Scientist: The target is a phage tail assembly chaperone from Methylobacterium: MATEKKIGSVVYRCDKLPAEDGLKLYLRMNTVFAGDAMMIGTIASDDPVAHARTAFLQGSMGQTLDADAVASLIKEAVGLCRVGSDPAILGVKPQTMEEAIDVAWYALGVQFRDFIVAGLAKA

The starting minibinder is: QSLEEIFRRVEEYLRRFPDAPYADFLRKLLENAKEAVETIKSPSVDAFVKEVLEQFLAKAEAAQ

Folding the sequences together gives this model.
């Protein structure tokens, strides 16, 4: 399982949450992203970061998203990561909106890619 | 493979195997993909849509 990712000039590391915390975050993510198939598909893809910005853009243009809820989710997903021994912090590392989306997609992929892929195969 | 070709492959797969693994997700993904391509009209969206559809079609075919 990939646990490190270079985004811009920074290497991020993300570990999986405990099961209960992961379940809560998954449900909130699905609600916040309104179950958008392209956003979920990219999070569950082989490399969530590769198209993270485009996935976010298309999702935000195709539907009404709650701005505060989206910002909170991205901030929380970023906060699941570390940079070396330090926590990742939105506004510091990553500094930009674009890199924050990339880091969030990386983190959510670490948490949920296997879960989503397995679930979609049974549906 | 062109974006139009991947759309045709997904559509044909769903016609032939409507209850296969990933079928419900592929339907939603195809619908969202076509909307995104028509609305945004960008090479970046085309590449994104193509890659995501190819990945999930490949997963669906492998699960057959």
């Amino acid at each position: 399982m990939a646990t490190e990712k270079k985004i811009g000039s920074v290497v991020y590391r993300c570990d999986k949450l405990p099961a209960e915390d992961g379940l809560k975050l998954y449900l909130r993510m699905n609600t916040v992203f309104a179950g958008d198939a392209m956003m979920i598909g990219t999070i569950a893809s082989d490399d969530p970061v590769a198209h993270a910005r485009t996935a976010f853009l298309q999702g935000s243009m195709g539907q009404t998203l709650d701005a505060d809820a989206v910002a909170s989710l991205i901030k929380e997903a970023v906060g699941l990561c570390r940079v070396g021994s330090d926590p990742a912090i939105l506004g510091v590392k990553p500094q930009t909106m674009e890199e924050a989306i990339d880091v969030a997609w990386y983190a959510l992929g670490v948490q949920f890619r296997d879960f989503i892929v397995a679930g979609l195969a049974k549906a | 493979q062109s974006l139009e070709e991947i759309f045709r492959r997904v559509e044909e797969y769903l016609r032939r195997f409507p209850d296969a693994p990933y079928a419900d997700f592929l339907r939603k993904l195809l619908e969202n993909a076509k909307e995104a391509v028509e609305t945004i009209k960008s090479p970046s969206v085309d590449a994104f849509v193509k890659e995501v559809l190819e990945q999930f079609l490949a997963k669906a075919e492998a699960a057959q």

All structures and binding effects here are computed predictions, not measurements.

What does Pro21Val do in the binder's loop?

Colleague: It gives a predicted loss. The proline rests against the target's Ala121, but the valine cannot be placed reliably, so its contacts offer no explanation. Proline's rigid ring may help shape the loop.

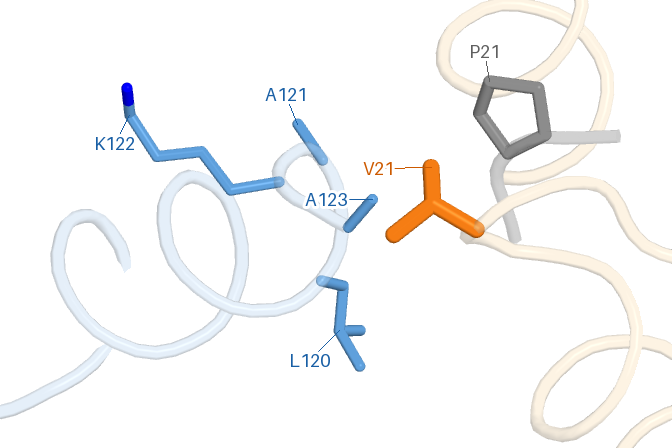
Pro21Val, with the old side chain in gray, the new one in orange, and target residues Leu120, Ala121, Lys122 and Ala123 in blue. Throughout, dashed lines are the polar contacts of just the one model drawn; only those that persist from model to model count as bonds in the text.

Scientist: What about Leu29Ile in the binder's second helix?

Colleague: Predicted binding is weaker. Leucine lies against the target's Ala37 and Met38, while the isoleucine's position is uncertain. The two are the same size, so branching next to the backbone may be the difficulty.

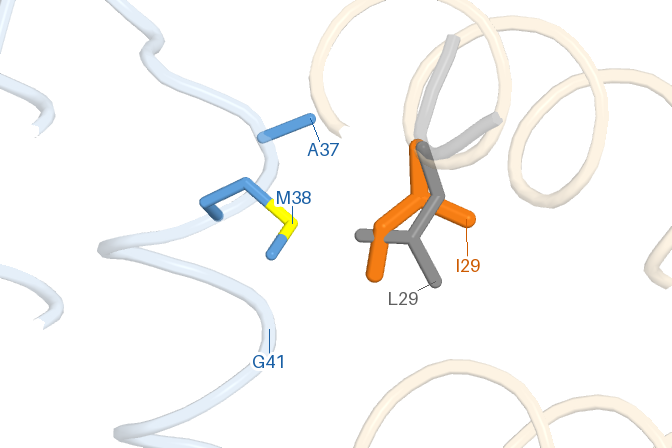
Leu29Ile beside target residues Ala37, Met38 and Gly41.

Scientist: And Gln55Arg, in the third helix?

Colleague: That brings a large predicted loss. Glutamine touches the target's Asp46 and hydrogen-bonds to its backbone. Arginine might seem a natural partner for aspartate, but it has no dependable modelled position, which leaves the cause unclear.

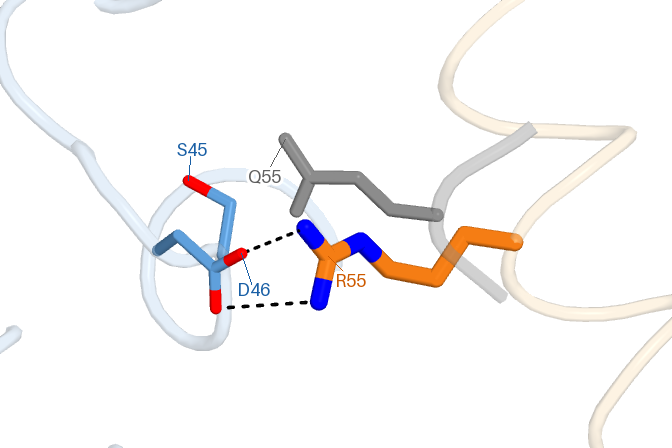
Gln55Arg near target residues Ser45 and Asp46.

Scientist: How does Val52Leu fare in that same helix?

Colleague: It is predicted to bind much more tightly, and becomes the parent for the next changes. Valine only grazes the target's Met38 and Thr42, whereas leucine settles against Met38. Its extra reach probably fills a hydrophobic gap, outweighing a lost contact between binder Phe48 and target Gln58.

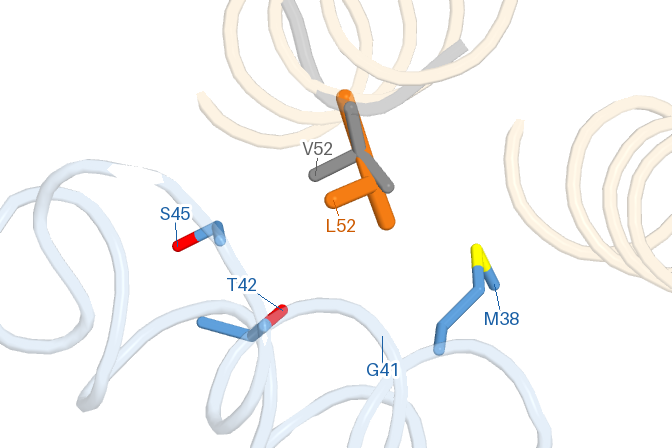
Val52Leu with target residues Met38, Gly41, Thr42 and Ser45.

Scientist: What happens with Val45Met, earlier in that helix?

Colleague: Predicted binding is about the same, so the parent stays. Valine hardly reaches the target's Thr54, while methionine contacts both Thr54 and Gln58. Binder Ala36 also meets target Met38. Added contacts do not always bring a predicted gain.

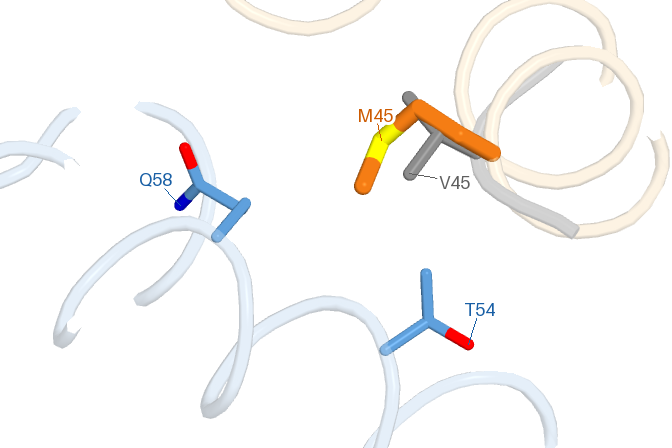
Val45Met beside target residues Thr54 and Gln58.

Scientist: And Phe25Leu in the second helix?

Colleague: This variant is predicted to bind much more weakly. The ring spans the target's Ala37, Gly41 and Leu120, and leucine keeps only Leu120. Contacts shift elsewhere too, but a broad ring plausibly covers the shallow surface left by alanine and glycine better.

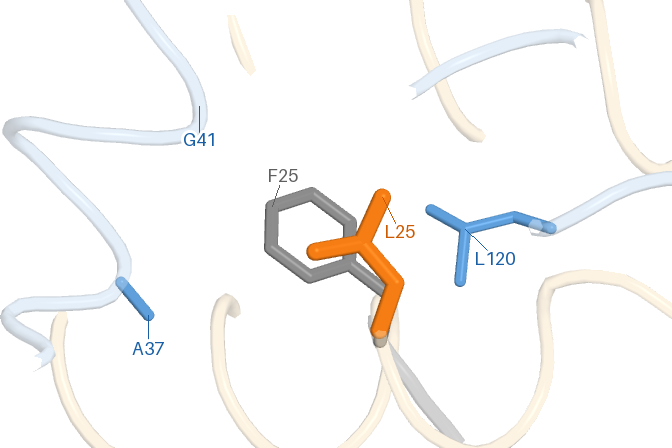
Phe25Leu with target residues Ala37, Gly41 and Leu120.

Scientist: Back in the loop, what does Tyr22Ile do?

Colleague: The result is a predicted loss. Tyrosine lies across the target's Val117, Leu120 and Ala121. Isoleucine touches only Leu120, although their backbones form a hydrogen bond. Among other shifts, binder Phe25 leaves target Gly41. The backbone bond apparently cannot replace the ring's wider coverage.

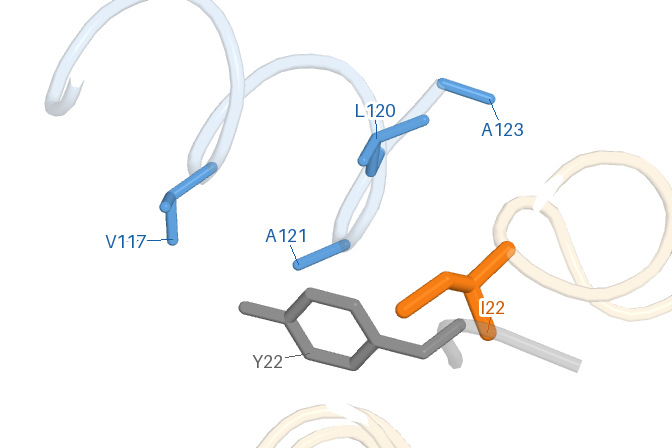
Tyr22Ile near target residues Val117, Leu120 and Ala121.

Scientist: How about Ala36Thr in the second helix?

Colleague: There is essentially no predicted change, and alanine stays. It just brushes the target's Met38 and Gln58, while threonine contacts Gln58 and hydrogen-bonds to it. That bond may only repay the cost of taking polar groups out of water.

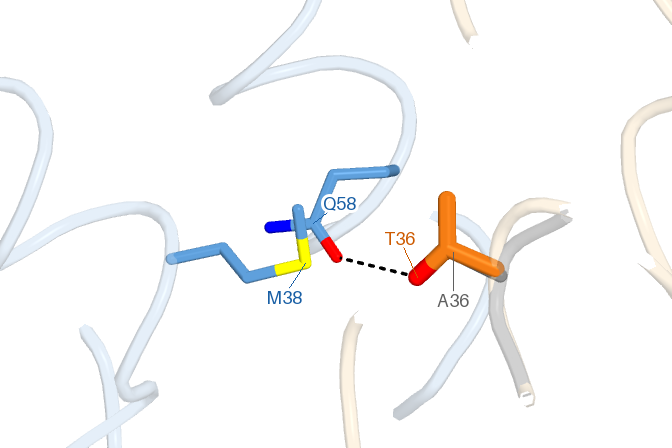
Ala36Thr with target residues Met38 and Gln58.

Scientist: What comes of Phe48Gln in the third helix?

Colleague: Predicted binding is far weaker. Phenylalanine nestles among the target's Met38, His51, Thr54 and Ala55, and glutamine trades all that for a hydrogen bond to Thr54. Binder Glu51 also loses its hydrogen bond to target His51. Despite new contacts elsewhere, this patch seems to need nonpolar bulk.

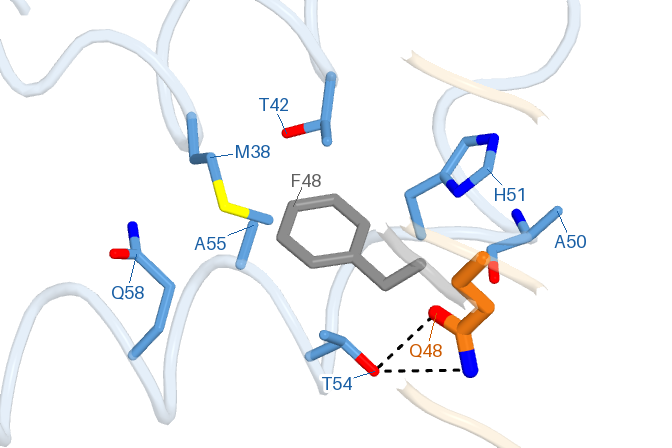
Phe48Gln among target residues including Met38, His51, Thr54 and Ala55.

Scientist: And Phe56Ile, farther along?

Colleague: It causes a large predicted loss. The ring covers the target's Gly41, Ala44 and Leu120, but isoleucine scarcely reaches Gly41. New contacts from the binder's loop do not compensate, suggesting that this position needs reach as well as hydrophobicity.

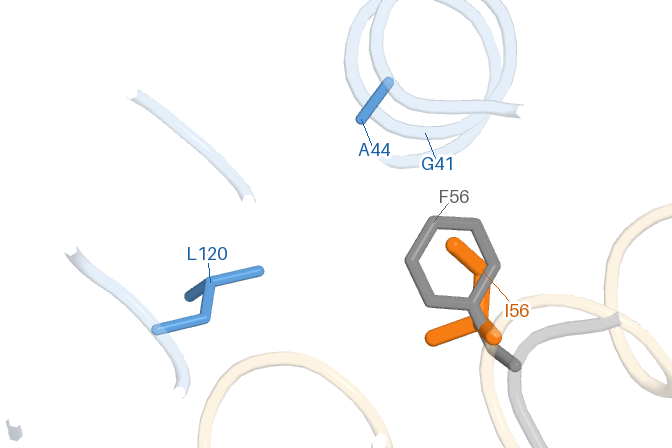
Phe56Ile beside target residues Gly41, Ala44 and Leu120.

Scientist: What does Tyr22Phe do in the loop?

Colleague: It gives a predicted gain and joins Leu52 in the parent. Both rings contact the target's Val117, Leu120 and Ala121, so the contacts don't explain the difference. Taken with the isoleucine variant, it suggests that this nonpolar patch prefers a ring without a polar hydroxyl.

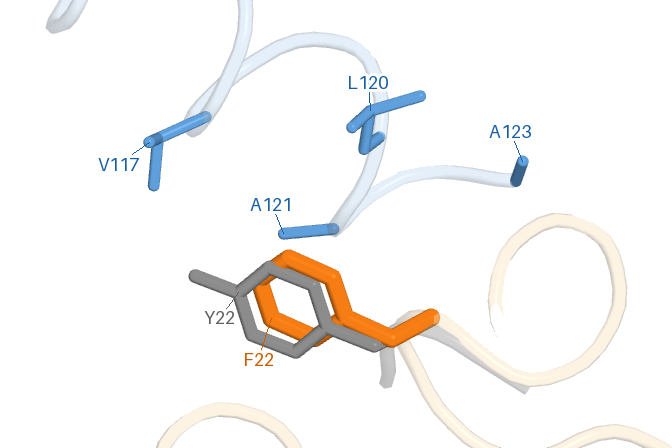
Tyr22Phe with target residues Val117, Leu120 and Ala121.

Scientist: How does Ile40Tyr fare in the second helix?

Colleague: The variant is predicted to bind far more weakly. Tyrosine keeps isoleucine's contacts with the target's Gln58 and Met61, and adds hydrogen bonds to the backbone of Gln58 and Gly62. Nothing there accounts for the loss, though the larger ring could be costly to accommodate.

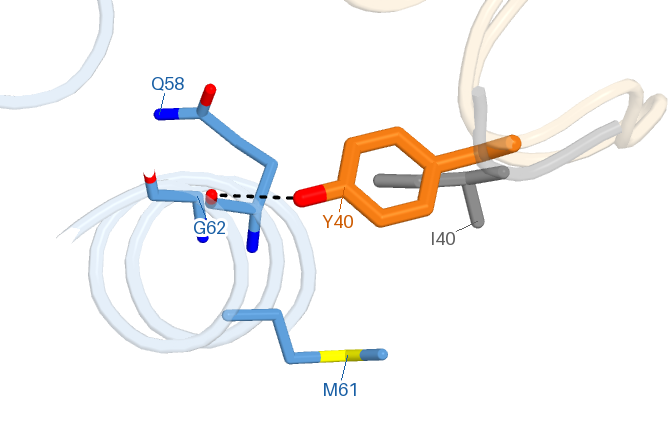
Ile40Tyr near target residues Gln58, Met61 and Gly62.

Scientist: What about Phe56Trp in the third helix?

Colleague: Predicted binding is stronger, and this becomes the parent. Phenylalanine at this stage contacts the target's Gly41 and Ala44. Tryptophan keeps both, reaches Leu120 and hydrogen-bonds to the Gly41 backbone. Neighboring contacts shift, but the larger ring and its NH probably suit a surface where glycine leaves the backbone accessible.

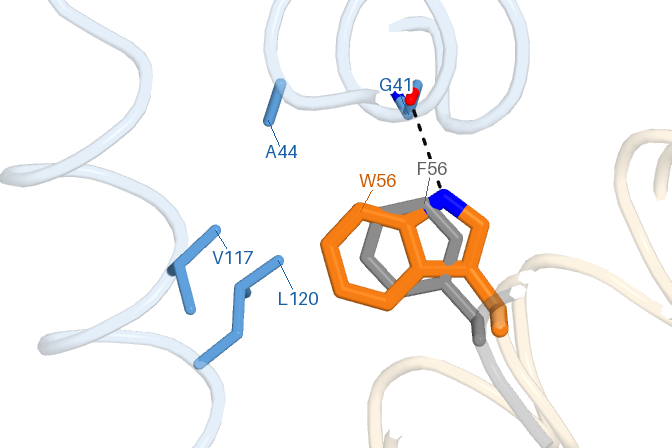
Phe56Trp with target residues Gly41, Ala44, Val117 and Leu120.

Scientist: And Leu52Phe, one helical turn away?

Colleague: That is a large predicted loss. Phenylalanine adds the target's Gly41 and Thr42 to leucine's contact with Met38, but binder Gln55 loses its hold on target Ser45 and Asp46, including the backbone hydrogen bond. Valine seems too short here, and phenylalanine bulky enough to displace a neighbor.

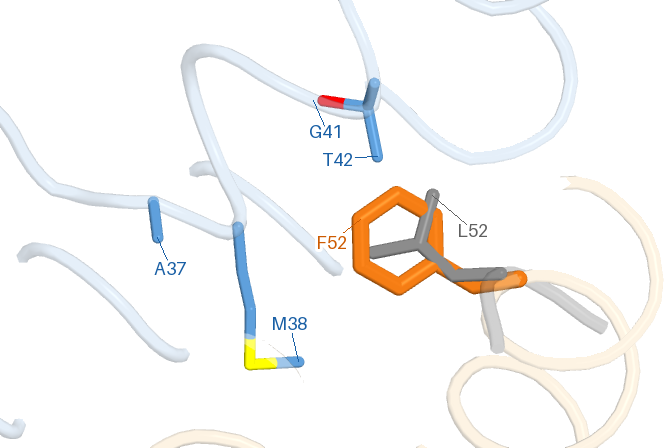
Leu52Phe among target residues Ala37, Met38, Gly41 and Thr42.

Scientist: What is the effect of Ala33Leu in the second helix?

Colleague: Much weaker predicted binding. Leucine presses against the target's Met38, which alanine only skims. Meanwhile binder Leu52 shifts from Met38 to the target's Thr42, and binder Ile40 loses target Gln58. The new leucine may crowd a space that is already well filled.

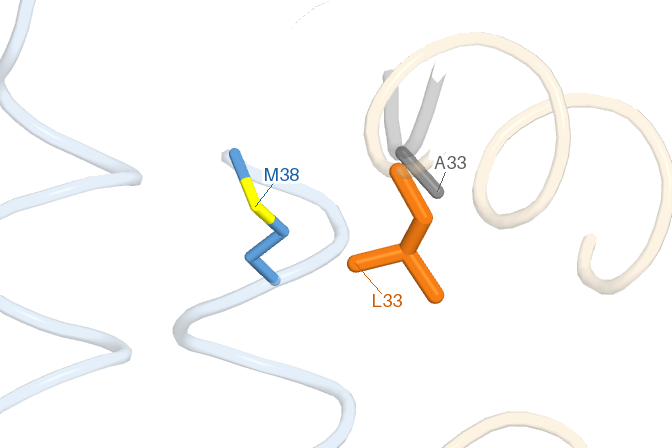
Ala33Leu beside target residue Met38.

Scientist: And Lys59Ile, toward the end of the third helix?

Colleague: It is predicted to bind more weakly. Lysine forms a salt bridge with the target's Asp46, while isoleucine makes no lasting contact with the target. Losing that charge pairing is the likely cost.

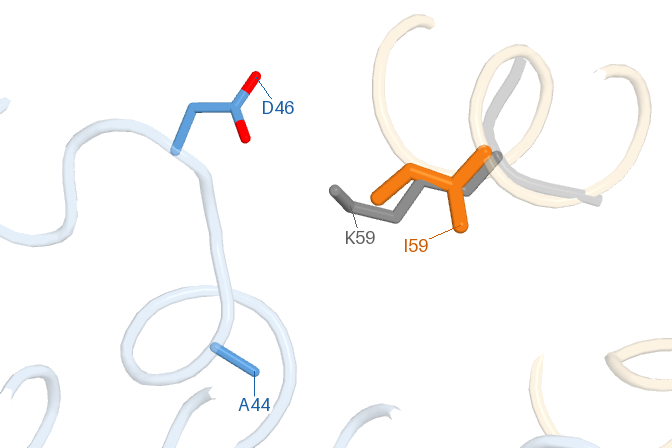
Lys59Ile near target residues Ala44 and Asp46.

Scientist: What happens with Gln55Tyr in the same helix?

Colleague: Predicted binding holds roughly level, so glutamine stays. Tyrosine preserves the contacts with the target's Ser45 and Asp46, including the backbone hydrogen bond, and adds a bond to its Arg113. However, binder Lys59 loses its salt bridge and lies near target Val117 and the positively charged Arg113. These effects may cancel.

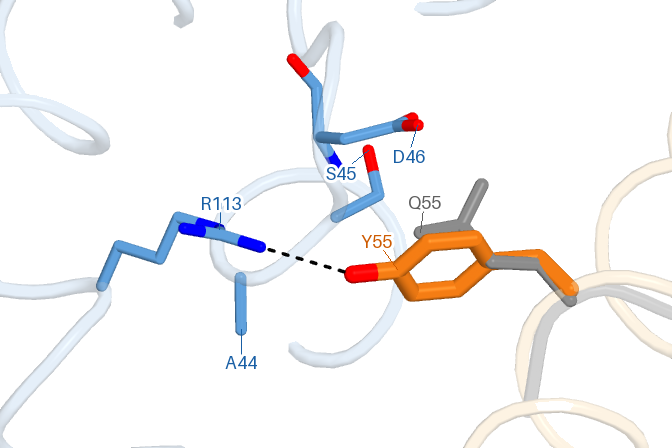
Gln55Tyr with target residues Ala44, Ser45, Asp46 and Arg113.

Scientist: How about Asn32Asp in the second helix?

Colleague: It is about neutral in the predictions and is not kept. Asparagine rests on the target's Met38. Aspartate instead hydrogen-bonds to the backbone of target Ala37, but sits close to target Asp36, where repulsion may offset the bond.

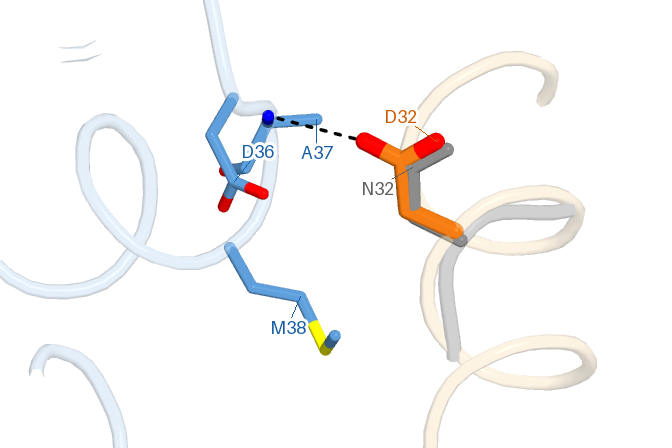
Asn32Asp beside target residues Asp36, Ala37 and Met38.

Scientist: And Glu51Ser in the third helix?

Colleague: Predicted binding hardly moves, and the parent stands. Glutamate hydrogen-bonds to the target's His51, whereas serine simply touches it, and binder Leu52 picks up target Gly41. That hydrogen bond appears dispensable.

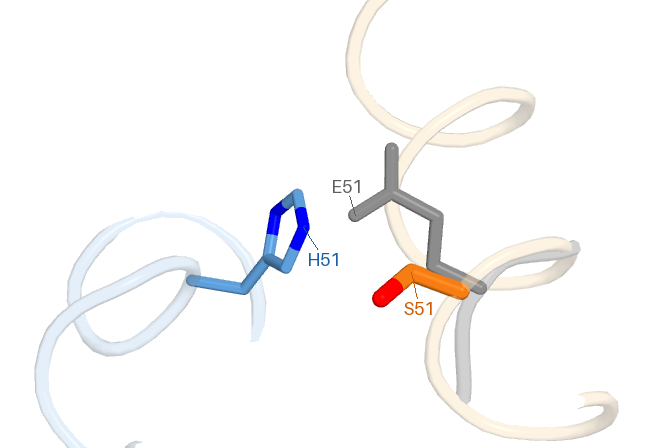
Glu51Ser near target residue His51.

Scientist: Which design comes out best overall?

Colleague: Tyr22Phe/Val52Leu/Phe56Trp, which has a confidently modelled interface and a large predicted gain over the start. Its sequence is: QSLEEIFRRVEEYLRRFPDAPFADFLRKLLENAKEAVETIKSPSVDAFVKELLEQWLAKAEAAQ

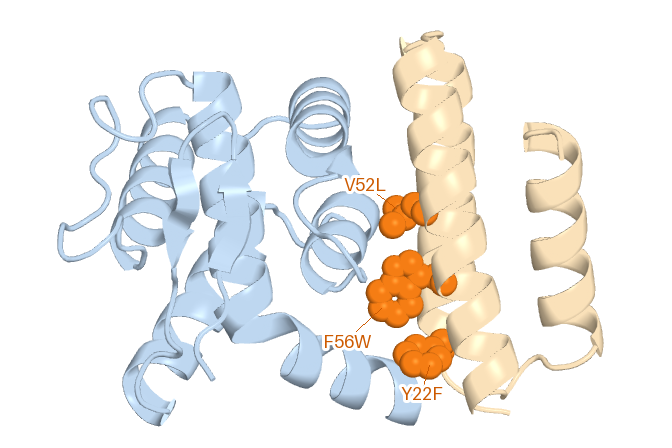
The final complex, with the target in pale blue, the binder in pale orange, and the Tyr22Phe/Val52Leu/Phe56Trp side chains as orange spheres.

Scientist: So what does this target want from a binder?

Colleague: The predictions favor broad rings over its mostly nonpolar helical surface. Binder Phe22 covers target Val117, Leu120 and Ala121, while binder Phe25 and Trp56 share target Gly41 and Leu120. Binder Phe48 sits among target Met38, His51, Thr54 and Ala55. Each non-aromatic replacement tried at these positions gives a predicted loss.

Around the target's Met38, they favor carefully sized side chains: leucine at binder positions 29 and 52, and a small alanine at 33. At the target's Asp46, they favor a backbone hydrogen bond from glutamine or tyrosine at binder position 55, and a positive partner in binder Lys59.

They argue against extra bulk at binder positions 33 and 40, phenylalanine at 52, arginine at 55 and valine in place of Pro21. Positions 32, 36, 45 and 51 tolerate the changes tried without a predicted gain. An added contact seems most useful when it fills available space and leaves the main neighboring interactions intact.